The target was a YbaB/EbfC family nucleoid-associated protein from an unclassified Streptomyces.

Target sequence: MTEVPDLDSVLERMEELRSRLVTAHTGRSAEGATGSAGGGLVRAEVNAAGELQYLRISALLADPADTHTLAATVLAAVRDAQDTVVARYRARFRDLLD

Starting minibinder: MSKRKRYWRIDIDENGDIEIVRTENPEEASGKYIYHPLGGDADAFVFINAKSGKPLVLIIDEDGDVEARALSPEELAALA

Backbone model:
Amino acid sequence: MTEVPDLDSVLERMEELRSRLVTAHTGRSAEGATGSAGGGLVRAEVNAAGELQYLRISALLADPADTHTLAATVLAAVRDAQDTVVARYRARFRDLLD
Amino acid sequence: MSKRKRYWRIDIDENGDIEIVRTENPEEASGKYIYHPLGGDADAFVFINAKSGKPLVLIIDEDGDVEARALSPEELAALA
């Protein structure tokens, strides 16, 4: 054996990983996420199932002359919130499995 | 009879920014034209742009798909 990792160091890293798992799991199980688009002109909130709960739209986007931009920006904010819920959950599970 | 119990409250703050808040209580849906059920899983929200005075509609379904457009003269007249 040329060199063996210190057992205390290995156990400390495993405890750190376990702690991060508990924190990640607790933070995801009860809460949704927010998302935004248009540089912050639209903000959306979704629950843990990805269902829209709240939407805030800047008066600057509520323009009947450019409703395409309004719709695209609102959709992007909602998708950002939904992606955040899923991505954080998957990233933390992937980190734990590696 | 509606199959969905999804209602929305529309608030407009002092800056003209629009807030749309989901509620399960239809009595909290107190704003003007805060939603207009279209059947199925979609709702329409009609509001007036504070600066232009022109109406628009925002359509959101349960899956989060979104459409927006100017309100036609016929649609506006039907809601007045």
């Amino acid at each position: 054996m040329t060199e063996v990792p210190d057992l205390d160091s290995v156990l400390e890293r495993m405890e750190e990983l376990r702690s991060r798992l508990v924190t990640a799991h607790t933070g995801r199980s009860a809460e949704g996420a927010t998302g935004s688009a248009g540089g912050g002109l639209v903000r959306a909130e979704v629950n843990a199932a990805g269902e829209l709960q709240y939407l805030r739209i800047s008066a600057l986007l509520a323009d009947p002359a450019d409703t395409h931009t309004l719709a695209a920006t609102v959709l992007a904010a909602v998708r950002d919130a939904q992606d955040t819920v899923v991505a954080r959950y998957r990233a933390r599970f992937r980190d734990l499995l590696d | 009879m509606s199959k969905r119990k999804r209602y929305w409250r529309i608030d407009i703050d002092e800056n003209g920014d629009i807030e749309i808040v989901r509620t399960e209580n239809p009595e909290e849906a107190s704003g003007k034209y805060i939603y207009h059920p279209l059947g199925g899983d979609a709702d329409a929200f009609v509001f007036i742009n504070a600066k232009s005075g022109k109406p628009l509609v925002l359509i959101i379904d349960e899956d989060g798909d979104v459409e927006a457009r100017a309100l036609s003269p016929e649609e506006l007249a039907a809601l007045a």

Nothing was measured in a lab: every structure and every outcome came from computational prediction.

Trial 1 changed the binder's isoleucine 48 to threonine, proline 55 to alanine and alanine 68 to valine, for a large predicted loss against the starting design. Ala68 had rested against target Thr67, Leu70 and Ala71, while the other two positions had little contact. The variant could not be placed reliably, so crowding by valine was only a possible cause. The starting design remained the current lead.

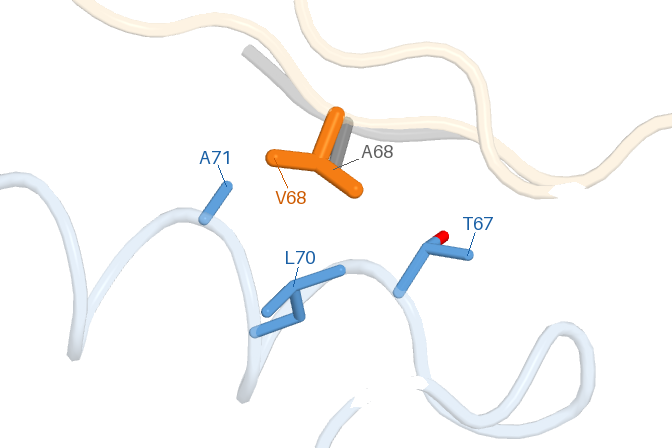
Alanine 68 to valine, overlaid on the earlier pose, with the old side chain gray, the new one orange and target Thr67, Leu70 and Ala71 blue. Only one of the repeated predictions is pictured each time, with dashes for its possible hydrogen bonds; some don't hold up in repeat predictions, and the text doesn't count them.

Trial 2 swapped arginine 22 to histidine and lysine 51 to tyrosine. The predicted loss was large. His22 kept the backbone hydrogen bond and packing with target Gln53, and binder position 51 had no stable contact either way. Contacts with target Pro64 and Arg79 dropped out elsewhere, but neither swapped site showed why.

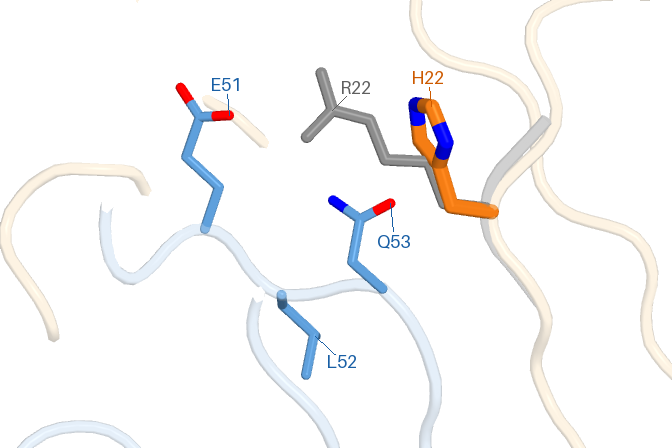
Arginine 22 to histidine beside target Glu51, Leu52 and Gln53.

In trial 3, asparagine 49 to aspartate and alanine 68 to leucine gave a large predicted loss. Asn49 had hydrogen-bonded to the backbone of target Ala62. No dependable pose emerged, but aspartate may have been repelled by nearby target Asp63, or leucine may have overfilled alanine's space.

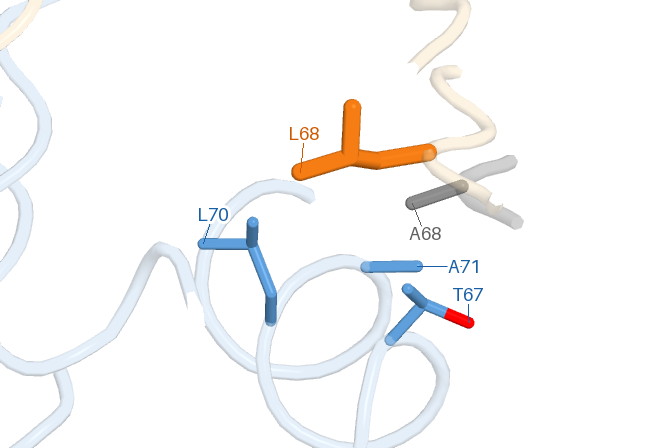
Alanine 68 to leucine with target Thr67, Leu70 and Ala71.

Trial 4 combined aspartate 13 to glycine, leucine 56 to glutamate and arginine 69 to leucine, and a predicted loss followed. Target Arg56 lost its salt bridges to binder positions 13 and 17. Glu56 only grazed the target's Ala62–Pro64 loop, where leucine had packed, perhaps because an acid sat poorly beside target Asp63. Binder position 69 stayed peripheral.

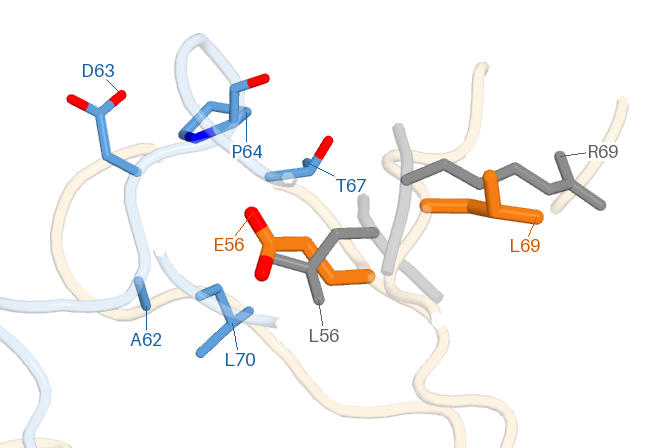
Leucine 56 to glutamate and arginine 69 to leucine near target Ala62, Asp63, Pro64 and Thr67.

Aspartate 65 to lysine and alanine 68 to leucine, in trial 5, produced a large predicted loss. Asp65 had lain near target Arg79, where lysine would bring a like charge, and leucine again added bulk facing the target helix. With no trustworthy pose, both explanations stayed tentative.

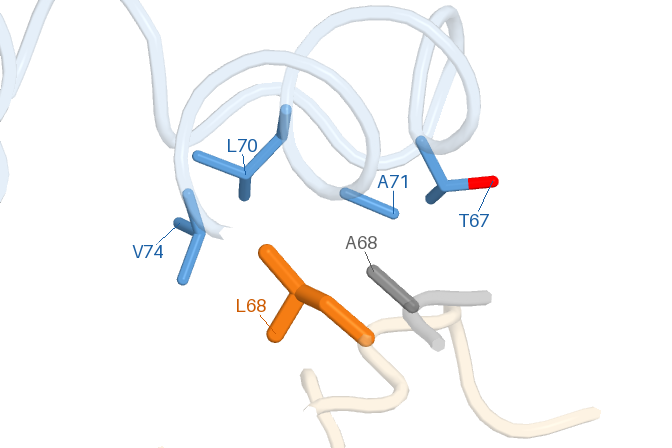
Alanine 68 to leucine with target Thr67, Leu70, Ala71 and Val74.

Trial 6, glutamate 19 to asparagine with lysine 54 to glycine, came out as a predicted loss. Asn19 kept the hydrogen bond to target Tyr54 but, being neutral, could not form a salt bridge with target Arg56. Binder Asp13 lost its bridge too, and Gly54 gave up the packing on target Pro64. Either deficit could have mattered.

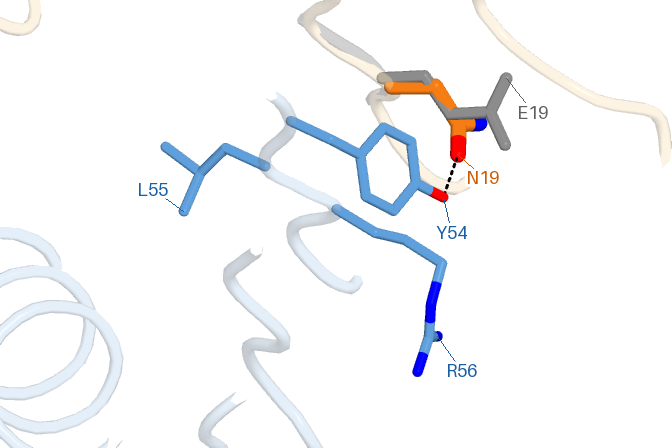
Glutamate 19 to asparagine opposite target Tyr54, Leu55 and Arg56.

Trial 7 took isoleucine 20 to lysine and leucine 56 to tyrosine, with a large predicted loss. Ile20 had paired its backbone with target Leu55 and packed against it. The new complex was too uncertain to read, though a charge in that nonpolar spot or a bulky ring against the target loop seemed a plausible cause.

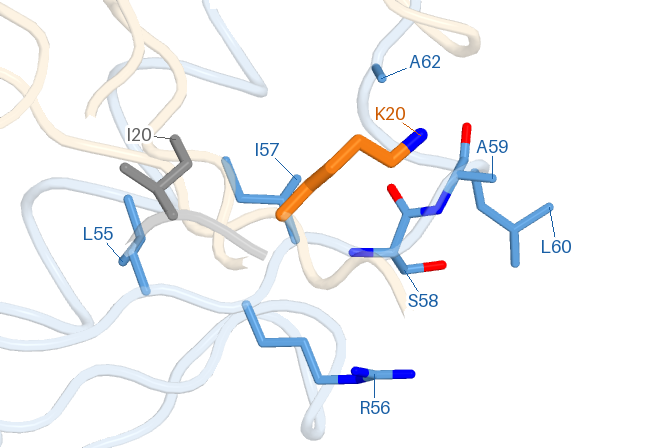
Isoleucine 20 to lysine, overlaid on the earlier pose, near target Leu55, Arg56 and Ile57.

For trial 8, lysine 51 to glycine, proline 55 to leucine and isoleucine 60 to threonine yielded a predicted loss. The smaller, polar Thr60 no longer reached target Leu52, suggesting that a useful hydrophobic contact had gone. The other two sites had hardly engaged the target, but neighboring binder Asn49 also stopped packing against target Pro64.

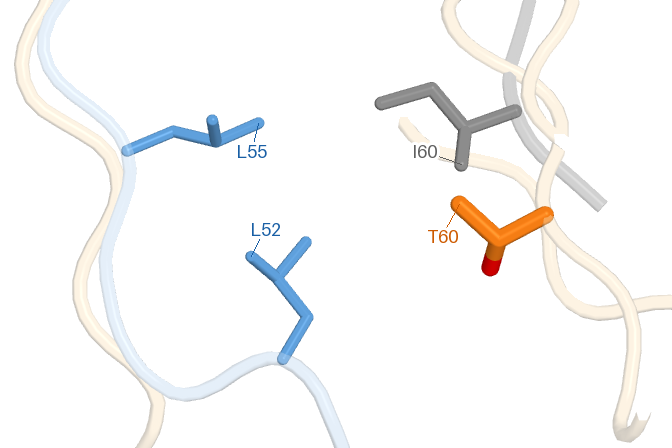
Isoleucine 60 to threonine with target Leu52 and Leu55.

Trial 9 paired isoleucine 20 to phenylalanine with valine 66 to proline. The result was a predicted loss. Phe20 kept its backbone pairing and added contact with target Ile57, whereas Pro66 held target Val74 and Leu75 but lost Ala71. Proline may have distorted its strand, since nearby binder Asp63 also lost its backbone hydrogen bond to target Arg79.

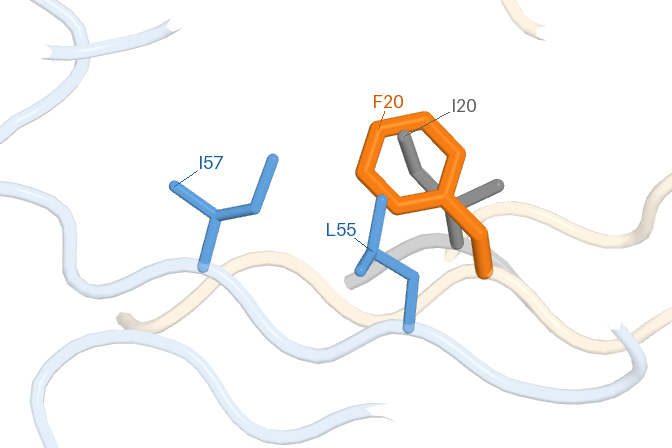
Isoleucine 20 to phenylalanine by target Leu55 and Ile57, with the old binder overlaid on the new pose.

In trial 10, glutamate 19 to proline and asparagine 49 to phenylalanine led to a large predicted loss. Neither new side chain could supply the old polar bonds, from Glu19 to target Tyr54 and Arg56 or from Asn49 to target Ala62. Proline might also have upset the strand pairing, but there was no reliable pose to check.

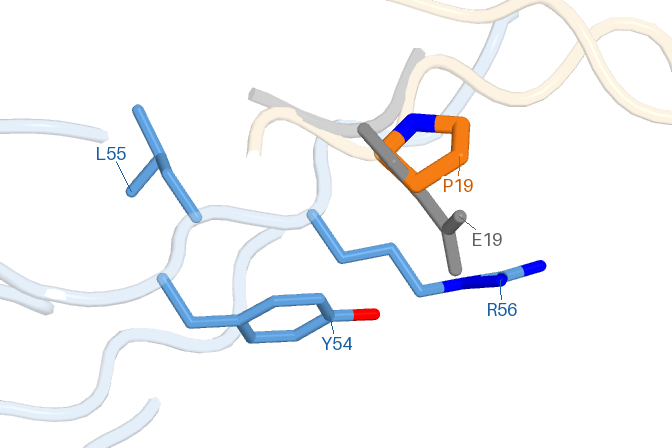
Glutamate 19 to proline opposite target Tyr54, Leu55 and Arg56.

Trial 11 changed isoleucine 18 to phenylalanine and alanine 68 to methionine, and the predicted loss was large. Ile18 had shared a backbone hydrogen bond with target Ile57. Both swaps enlarged residues lying close to the target, which suggested crowding, although the binder's placement was unresolved.

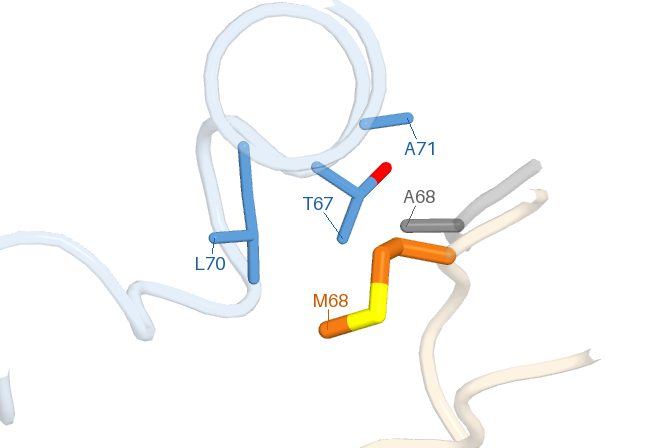
Alanine 68 to methionine with target Thr67, Leu70 and Ala71.

Trial 12 swapped lysine 32 to tyrosine and asparagine 49 to serine, for a predicted gain. Position 32 had no lasting target contact. Ser49 kept the hydrogen bond to the backbone of target Ala62 but no longer packed against Pro64. Its smaller size may have let the adjoining binder loop settle, as Lys51 now formed a salt bridge with target Asp63 and Ser52 met target Pro64. Neither swap was tested alone, and both entered the current lead.

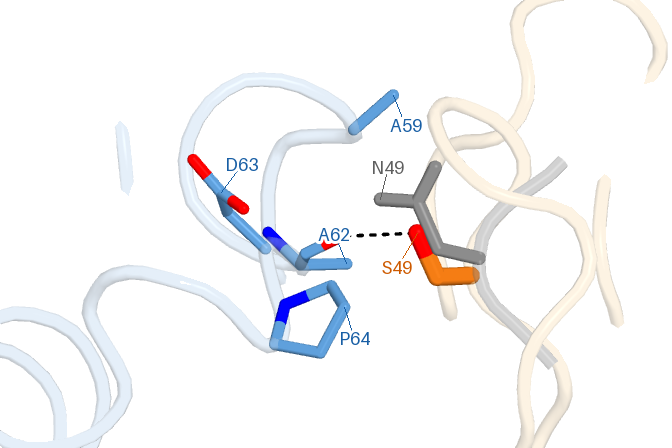
Asparagine 49 to serine near target Ala59, Ala62, Asp63 and Pro64.

Leucine 56 to alanine and glycine 64 to methionine made trial 13 a predicted loss. Ala56 reached target Pro64 but no longer Ala62 or Asp63, and binder Ser52 lost its packing. New contacts, from binder Met64 to target Val78 and binder Phe47 to target Ala62, apparently did not compensate.

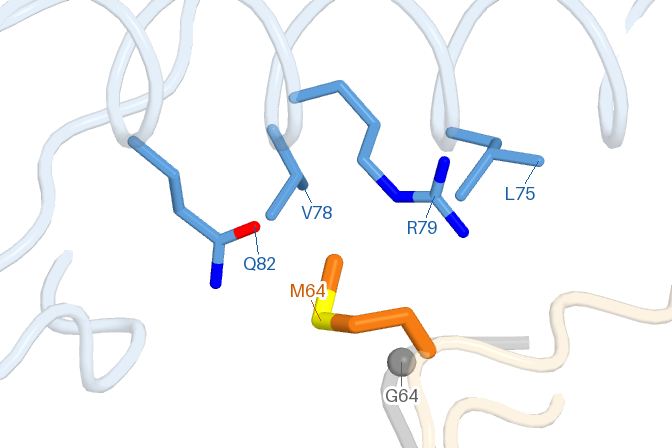
Glycine 64 to methionine with target Leu75, Val78, Arg79 and Gln82.

Trial 14 combined glutamate 24 to lysine, glutamate 67 to serine and alanine 80 to glutamine. A predicted gain resulted. The contacts did not explain it: binder position 67 only brushed target Ala71 before and after, the other two made no stable contact, and binder Ala68 stopped packing against target Ala71. All three swaps were carried into the current lead.

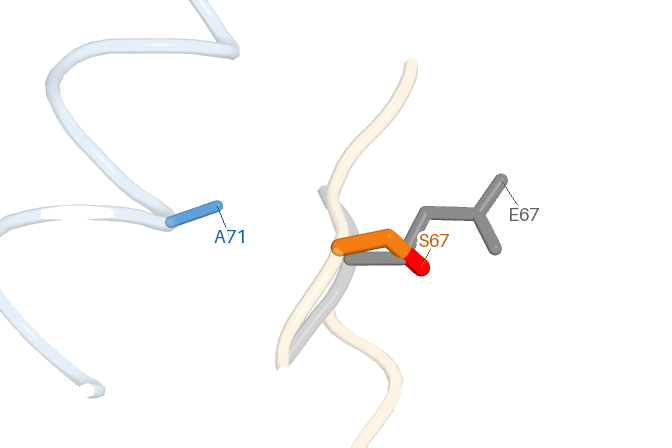
Glutamate 67 to serine beside target Ala71.

In trial 15, aspartate 17 to glutamine and phenylalanine 47 to tyrosine brought a large predicted loss. Gln17 still touched target Arg56 but lost the salt bridge, along with the packing on target Ser58 and the hydrogen bond to target Ala59. Binder Asp13's bridge also went. Position 47 remained marginal, so the missing acid seemed the likelier cause.

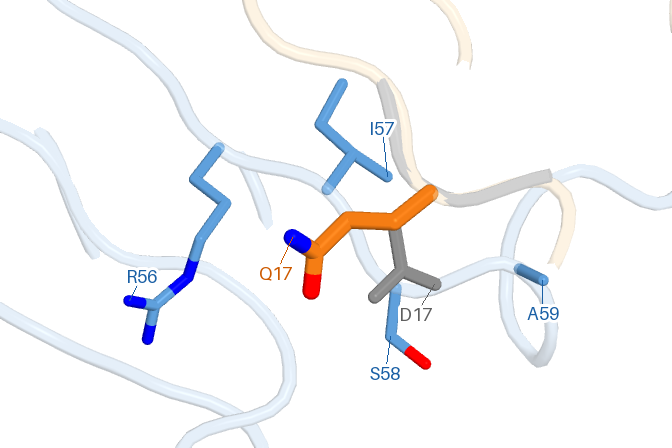
Aspartate 17 to glutamine with target Arg56, Ile57, Ser58 and Ala59.

Trial 16, phenylalanine 47 to methionine with isoleucine 60 to alanine, showed a large predicted loss. Faint contacts with target Ala62, Leu70 and Leu52 vanished, and binder Leu56 stopped packing against target Asp63. That seemed little for such a drop, so the binder's own packing may also have suffered.

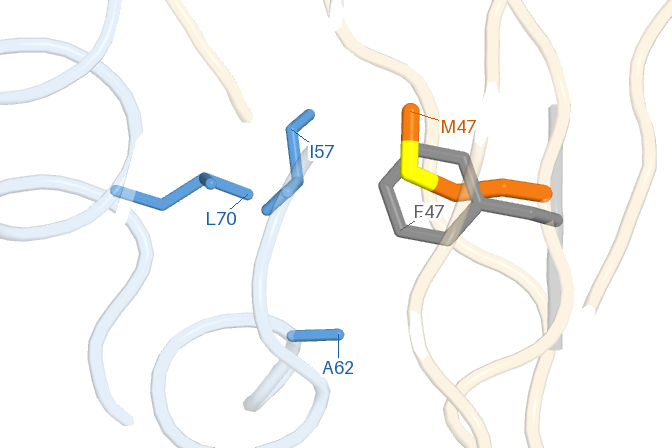
Phenylalanine 47 to methionine near target Ile57, Ala62 and Leu70.

Trial 17 changed glycine 16 to glutamine, glutamate 62 to tyrosine and aspartate 63 to arginine, leaving the prediction essentially unchanged. Binder positions 16 and 63 still only skimmed target Ala59 and Arg79, and position 62 stayed clear, which probably explained the tolerance. The swaps were not kept.

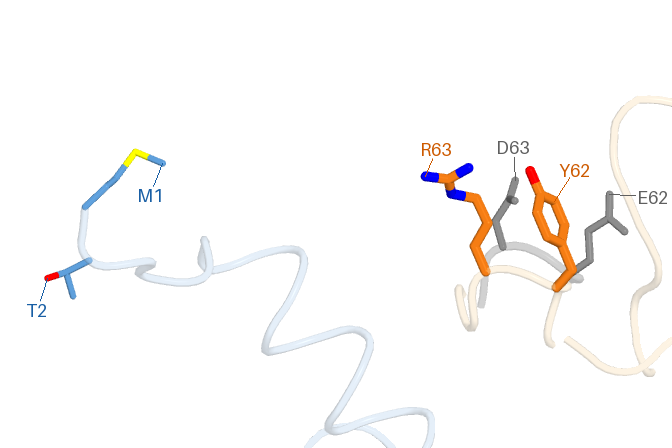
Aspartate 63 to arginine and glutamate 62 to tyrosine with target Met1 and Thr2.

With leucine 56 to valine and alanine 68 to valine, trial 18 registered a large predicted loss. The shorter Val56 kept target Pro64 but lost Ala62 and Asp63. Val68 retained alanine's contacts and added target Ala71, though the extra contact may have reflected crowding.

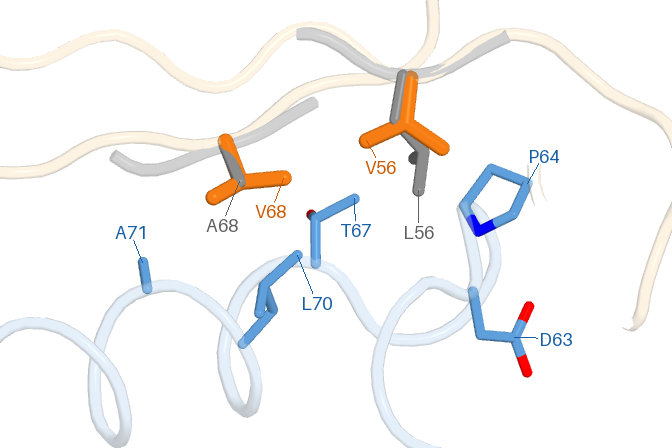
Alanine 68 to valine and leucine 56 to valine by target Asp63, Pro64, Thr67, Leu70 and Ala71, with the old binder overlaid on the new pose.

Trial 19 took tryptophan 8 to phenylalanine and leucine 56 to isoleucine, giving a predicted gain. Phe8 still lay against target Leu52, and Ile56 still spanned target Ala62, Asp63 and Pro64. Binder Arg22 gained a salt bridge with target Glu51, perhaps through a small shift in fit that could not be assigned to either swap. Both were kept.

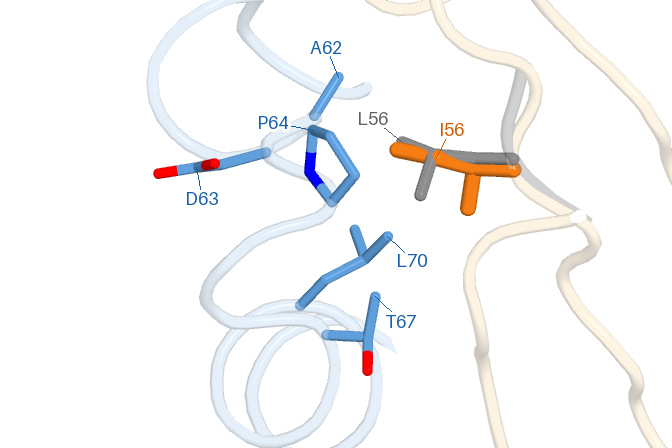
Leucine 56 to isoleucine with target Ala62, Asp63, Pro64, Thr67 and Leu70.

The trial 19 design was the best overall, a large predicted gain over the start with a confidently modelled interface. It carried Phe8, Lys24, Tyr32, Ser49, Ile56, Ser67 and Gln80.

Final sequence: MSKRKRYFRIDIDENGDIEIVRTKNPEEASGYYIYHPLGGDADAFVFISAKSGKPIVLIIDEDGDVSARALSPEELAALQ

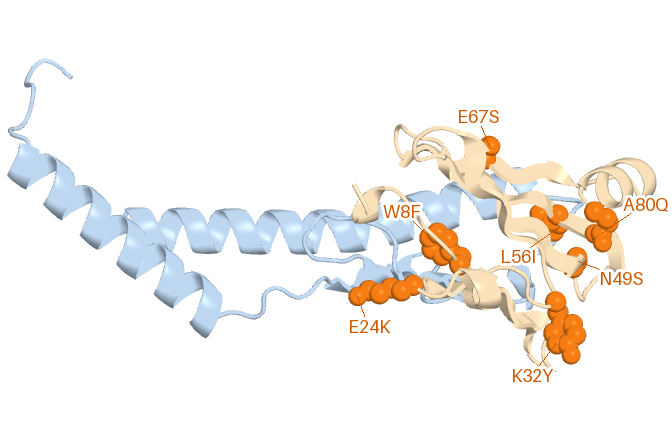
The final complex, with the target pale blue, the binder pale orange and side chains that differed from the start as orange spheres.

The predictions favored a binder strand whose Ile18, Ile20 and Arg22 paired backbone to backbone with target Ile57, Leu55 and Gln53, with acids at binder positions 13, 17 and 19 around target Arg56. At the target's Ala62–Pro64 loop, they favored a small hydrogen-bonding residue at binder position 49, lysine at 51 and 54, and leucine or isoleucine at 56. Nonpolar binder residues covered the rest: an aromatic at 8 against target Leu52, isoleucine nearby at 60, and Leu58, Val66 and Ala68 along the target helix.

Because swaps always came in groups, each preference remained an inference. The most consistent was to keep binder position 68 small, since every variant that enlarged it showed a large predicted loss. The predictions also argued against removing the acids around target Arg56, introducing proline into the contacting strands, placing a charge at binder position 20, shrinking 60, or making 56 shorter, charged or aromatic.